A phenylalanine on one of the target's helices marked the site, with a glutamate one turn away, an alanine-rich helix alongside and a histidine-bearing loop at the edge. The target was a bacterial VapC family toxin from a type II toxin-antitoxin system, and the binder was a nanobody. All structures and binding outcomes here were computed, and none was measured.

Target sequence: MTSIVVDASVIVKWLFPHGGNEANTDKALRLFTEIEAERHAVRQPPHWLAEAAAVAVRIDPSTAREKIAAFFDLQFATLASVEVYSAACALSSELGHHLFDTLYHAVALADDCVLVTADERYYQKAKRFGAIVLLADFDTSQ

Starting nanobody: EVQLVESGGGVVQPGGSLRLSCVASRILLSRSAIAWYRQTPGNQRDWLATILRSGSTTYADSVKGRFTVSRDNAKNTVYLQMNSLRPEDTALYYCRDLIRDYWGQGTLVTVSS

Residues are numbered sequentially along each chain, without an antibody scheme, and all mutations were in the binder. In the starting model, its CDR3 lay against target Phe32 and Ala70, CDR2 met Asp73, and all three CDRs reached Glu36. Each mutant was compared with the template, meaning the best design up to that point.

L28S with T58N was likely a large setback. Neither Leu28 in CDR1 nor Thr58 in CDR2 had kept steady contact with the target, yet the mutant could not be placed reliably. The contacts did not explain this.

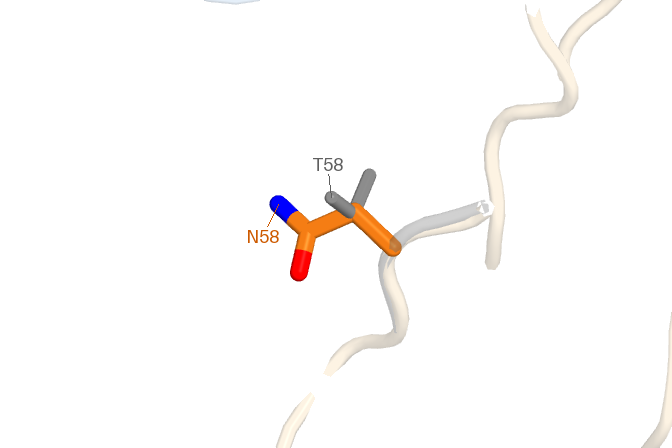
T58N laid onto the template's pose, with no target residue near enough to draw; close-ups show old side chains in gray, new ones in orange and target residues in blue. Throughout, dashed lines are the polar contacts of just the one model drawn; the text follows the consensus of the predictions, so the two can differ.

With R53K and I99R, predicted affinity fell sharply, and no dependable pose emerged. Binder Arg53 had hydrogen-bonded to the backbone of target Glu36 and formed a salt bridge with Glu38, while Ile99 had rested on Phe32, Ala70 and Phe71. Lysine kept the charge at 53, so a charged arginine in that nonpolar patch was the likelier culprit, though the two were not separated.

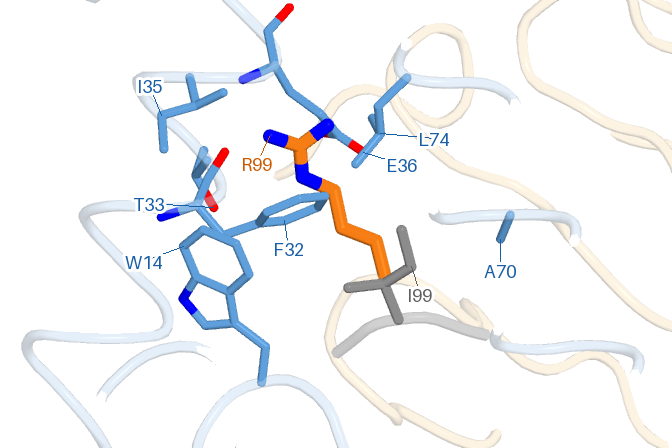
I99R laid onto the template's pose, near target Phe32, Glu36, Ala70 and Leu74.

R53N plus R100D greatly weakened predicted affinity and left the pose uncertain. Arg100 in CDR3 had lain along target Leu29 and Phe32, hydrogen-bonded to Thr33 and paired with Glu36. A short, negative aspartate would cover less of that helix and could repel Glu36, while asparagine at 53 could not form the salt bridge to Glu38.

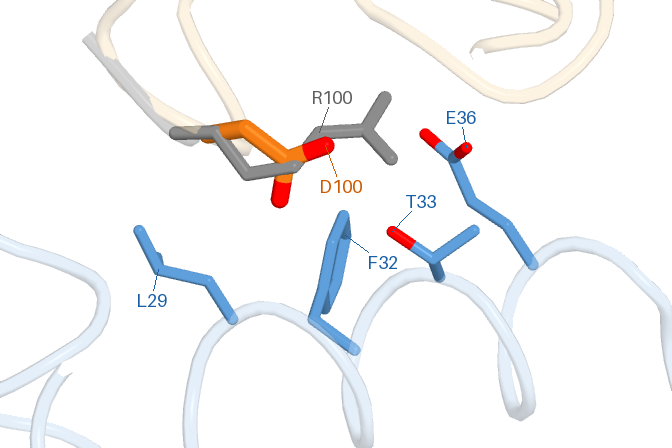
R100D laid onto the template's pose, beside target Leu29, Phe32, Thr33 and Glu36.

S32L, R96K and R100G together were probably a major step back, with no convincing complex. Binder Ser32 had only grazed target Glu36, and lysine at 96 retained a positive charge where arginine had sat near target Lys67. Glycine removed the whole side chain at 100, plausibly the largest loss of the three.

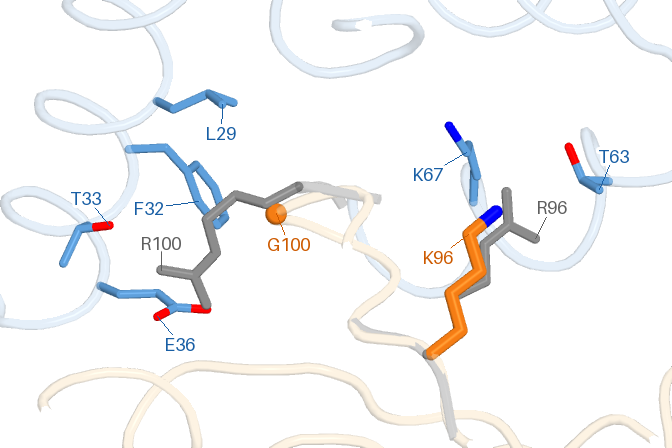
R100G and R96K laid onto the template's pose, with target Phe32, Glu36, Thr63 and Lys67.

With A33S, affinity was expected to rise, and this mutant became the template. The CDR1 serine sat against target Ala70 just as alanine had. Binder Leu98 gained contact with Ala70 and a backbone hydrogen bond to Lys67, although Leu52 left Ala69 and Asp97 came near the like-charged Glu36. The benefit may have come from a small reseating of the loops.

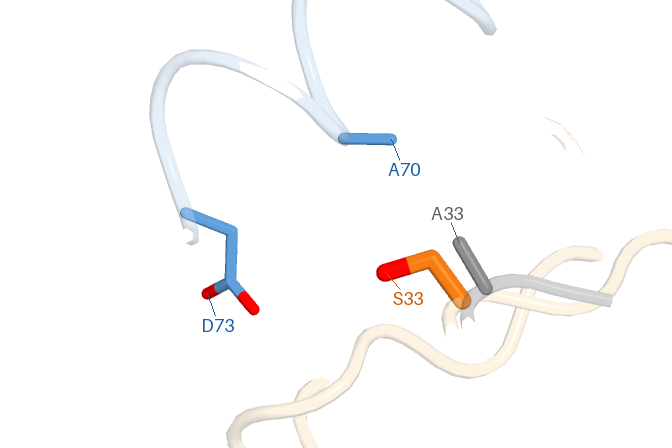
A33S beside target Ala70 and Asp73.

R53E with R100Q severely weakened modelled binding, and the nanobody found no settled position. Glutamate at 53 brought a negative charge toward target Glu36, Glu38 and Asp73, which probably repelled it. Glutamine at 100 could still form hydrogen bonds but was less bulky than arginine and gave up the salt bridge to Glu36.

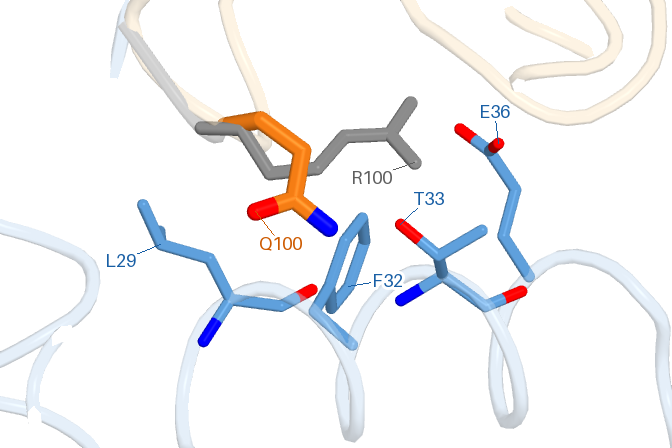
R100Q laid onto the template's pose, near target Leu29, Phe32, Thr33 and Glu36.

I99L was likely a setback. Leucine touched the same target residues as isoleucine: Phe32, Ala70, Phe71 and Leu74. Elsewhere, binder Ser32 lost a hydrogen bond to Glu36 and Ser33 came off Ala70, while Asp97 moved clear of Glu36. On this template, the different branching may have nudged CDR1 out of place.

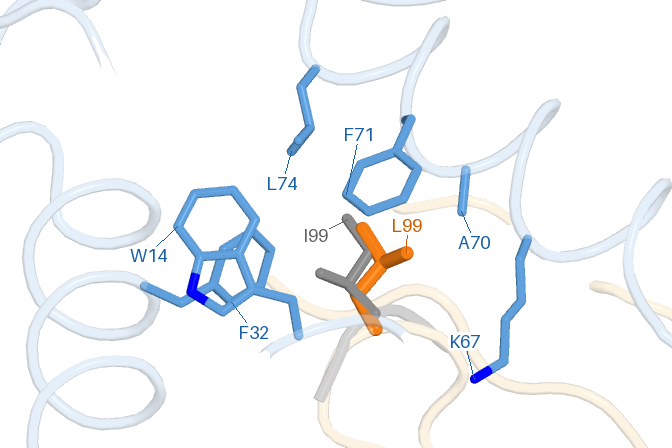
I99L among target Trp14, Phe32, Ala70, Phe71 and Leu74.

Under R26N, S33R and L52N, predicted affinity dropped steeply and no trustworthy pose remained. Binder Arg26 had merely brushed target Thr33, but Ser33 and Leu52 had both lain against Ala70, with Leu52 also on Asp73. Arginine was probably too large for position 33, and asparagine would have been a polar substitute for a nonpolar contact.

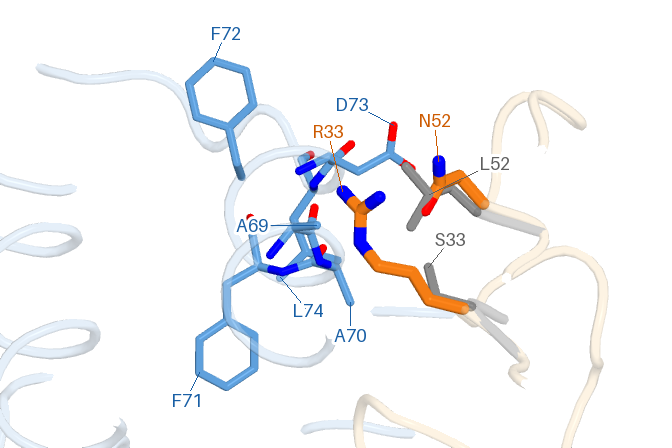
S33R and L52N laid onto the template's pose, along target Ala69, Ala70 and Asp73.

L52P, T58Y and I99V weakened predicted affinity heavily, leaving the binding mode unresolved. Proline could have distorted CDR2 where it met target Ala70 and Asp73, and valine would have filled less of the patch around Phe32 and Phe71. Thr58 had no lasting contact, so the share due to tyrosine was unknown.

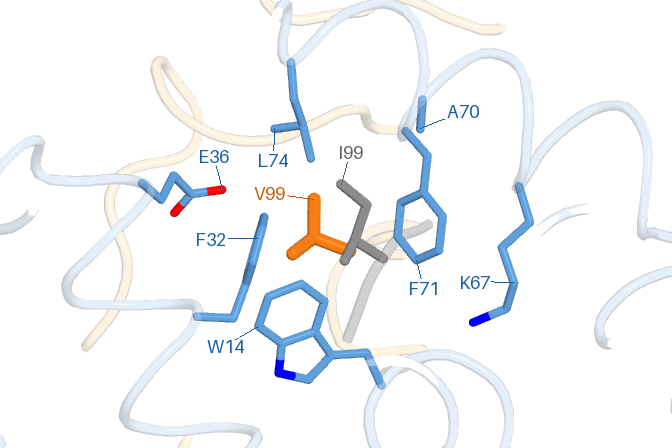
I99V laid onto the template's pose, facing target Phe32, Ala70, Phe71 and Leu74.

D101L was probably a large setback, and it gave no reliable pose. Asp101 in CDR3 had rested on target Pro17, not far from Lys67. Since this was the only mutation, the position evidently mattered, perhaps because a carboxylate suited the nearby lysine or helped shape the binder's loop.

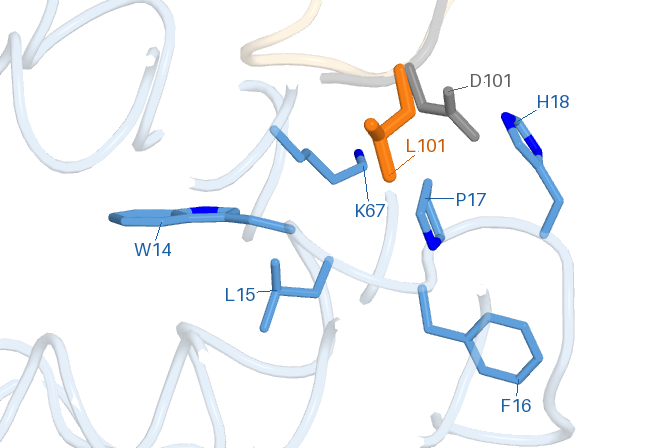
D101L laid onto the template's pose, near target Phe16, Pro17, His18 and Lys67.

With S54T and Y102K, affinity was expected to decrease greatly, and the complex could not be modelled with confidence. Binder Ser54 had hydrogen-bonded to target Asp73 through both backbone and side chain, a geometry that threonine's extra methyl might have disturbed. Lysine at 102 replaced a ring that had touched target Leu29. Either could have been responsible.

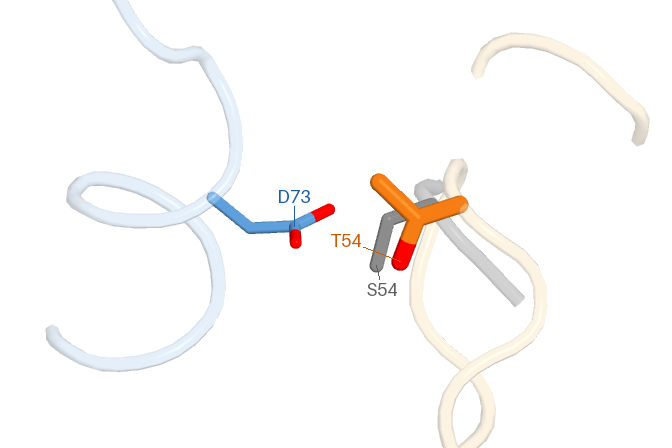
S54T laid onto the template's pose, next to target Asp73.

L28S alone left predicted affinity about as it was, and the template stayed. Leucine and serine both just skimmed target Glu36, and the only other difference was that binder Asp97 drew away from that glutamate. This cast suspicion on T58N in the first mutant, although the template had changed since.

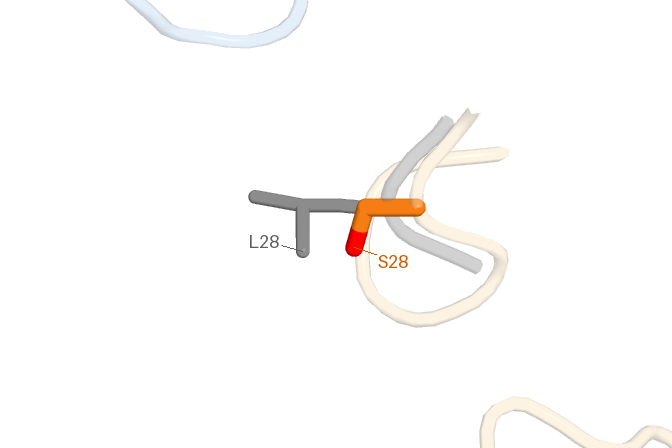
L28S, with no target residue near enough to draw.

T50L, I99L and R100Y together were likely an improvement, and they formed the next template. Tyr100 lay against target Phe32 and Glu36 and hydrogen-bonded to the latter, suggesting that a large polar ring could stand in for arginine and its salt bridge. Leu99 kept the nonpolar contacts, and position 50 in CDR2 went from grazing Glu66 to grazing Ala69.

Framework Tyr37 gained a hydrogen bond to target Glu66 and binder Leu52 regained Ala69, while Arg53 lost its salt bridge to Glu38 and Ser32 its bond to Glu36. No single mutation could be credited. Because I99L alone had fared worse, its partners either outweighed it or changed how it fitted.

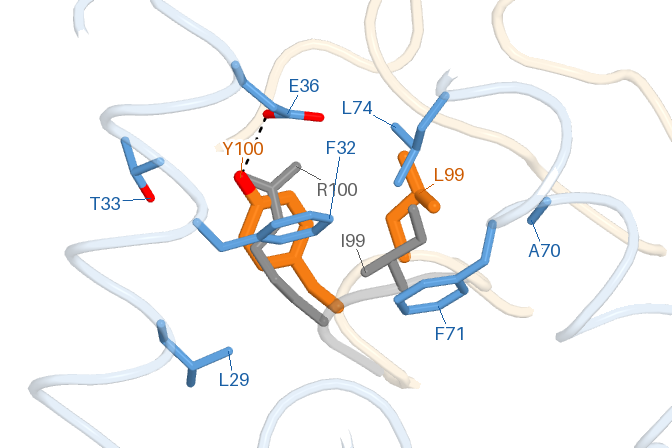
I99L and R100Y against target Phe32, Glu36, Ala70, Phe71 and Leu74.

With S54Y, predicted affinity fell a long way. Tyrosine kept the backbone hydrogen bond to target Asp73 and lay across Asp73 and Gln75, but serine's side-chain hydrogen bond was gone. The added surface apparently did not make up for a small, well-placed hydroxyl.

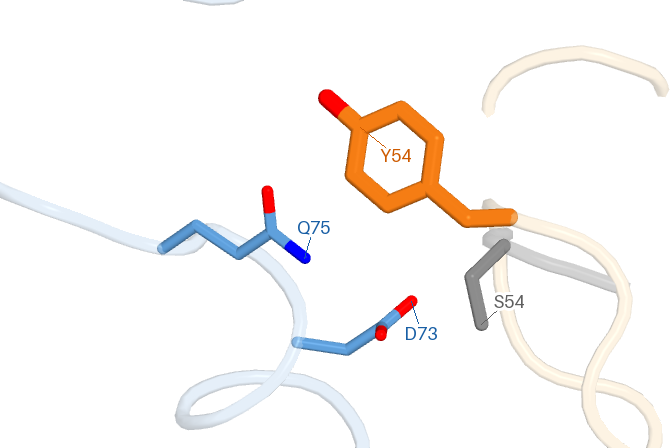
S54Y beside target Asp73 and Gln75.

T57I with R96N improved predicted affinity, and both were carried forward. Position 57 in CDR2 had no steady contact before or after. Binder Arg96 had paired with target Asp60 and hydrogen-bonded to Thr63, but had also sat close to Lys67. Asparagine gave up all of these, while binder Leu98 settled onto Lys67 and Trp103 onto Thr63. Relief of repulsion from the lysine was a plausible cause, though T57I was never tested separately.

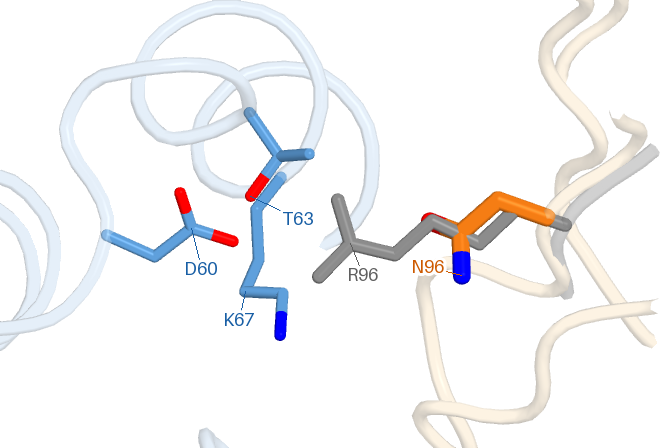
R96N near target Asp60, Thr63 and Lys67.

L52R, Y100S and Y102F were likely a large setback. Arg52 formed a salt bridge with target Asp73 but abandoned Ala69 and Ala70, and the backbones of binder Arg53 and Ser54 lost their hydrogen bonds to Asp73. Arg53 also let go of Glu36. Ser100 left Phe32, Thr33 and Glu36 and only brushed Pro17 and His18. Phe102 stayed on His18 as tyrosine had, so the other two mutations were the stronger suspects.

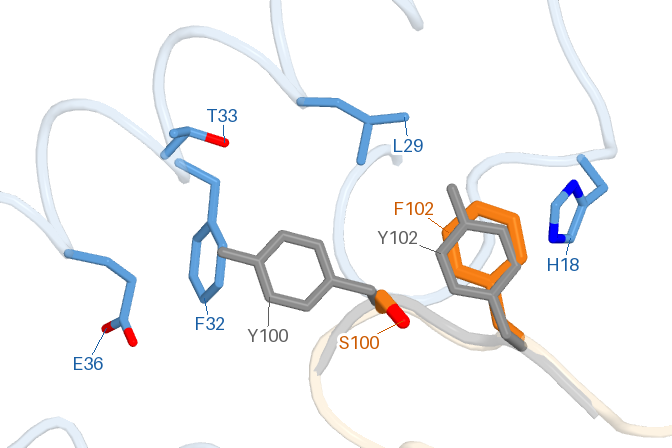
Y100S and Y102F with target His18, Leu29, Phe32, Thr33 and Glu36.

The best design carried A33S, T50L, T57I, R96N, I99L and R100Y. It was predicted to bind far better than the starting nanobody, with a confidently modelled interface.

Final nanobody: EVQLVESGGGVVQPGGSLRLSCVASRILLSRSSIAWYRQTPGNQRDWLALILRSGSITYADSVKGRFTVSRDNAKNTVYLQMNSLRPEDTALYYCNDLLYDYWGQGTLVTVSS

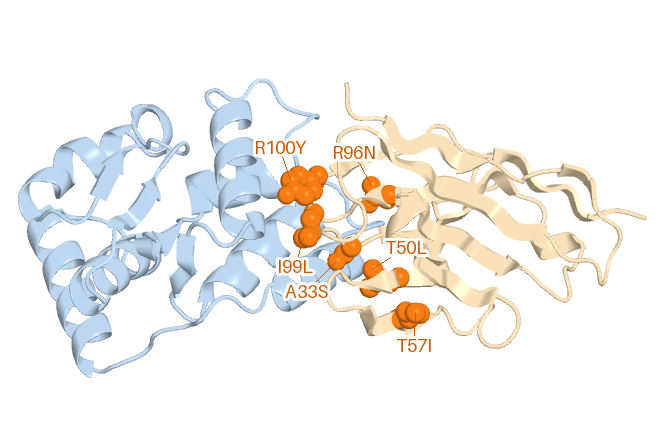
The final complex, with the target in pale blue, the binder in pale orange and side chains that differ from the start as orange spheres.

Overall, the predictions favored a leucine or isoleucine at binder position 99, depending on its neighbors, to cover target Phe32, Ala70, Phe71 and Leu74. Beside it, they favored a large hydrogen-bonding side chain at 100 that spanned Phe32 and Glu36, with tyrosine in the best design. Target Ala70 suited a small residue at 33 and leucines at 52 and 98, and Asp73 suited Ser54 and the CDR2 backbone, with Arg53 reaching across to Glu36. Binder Asp101 lay on the loop from Phe16 to His18 and ended up paired with Lys67, near a neutral residue at 96, while framework Tyr37, Trp47 and Trp103 covered Thr63 and Glu66.

The predictions disfavored tyrosine at 54 and leucine at 101. On the weaker evidence of combined mutations, they also argued against arginine at 33, 52 or 99, a small side chain at 100, and acidic residues facing target Glu36 and Glu38.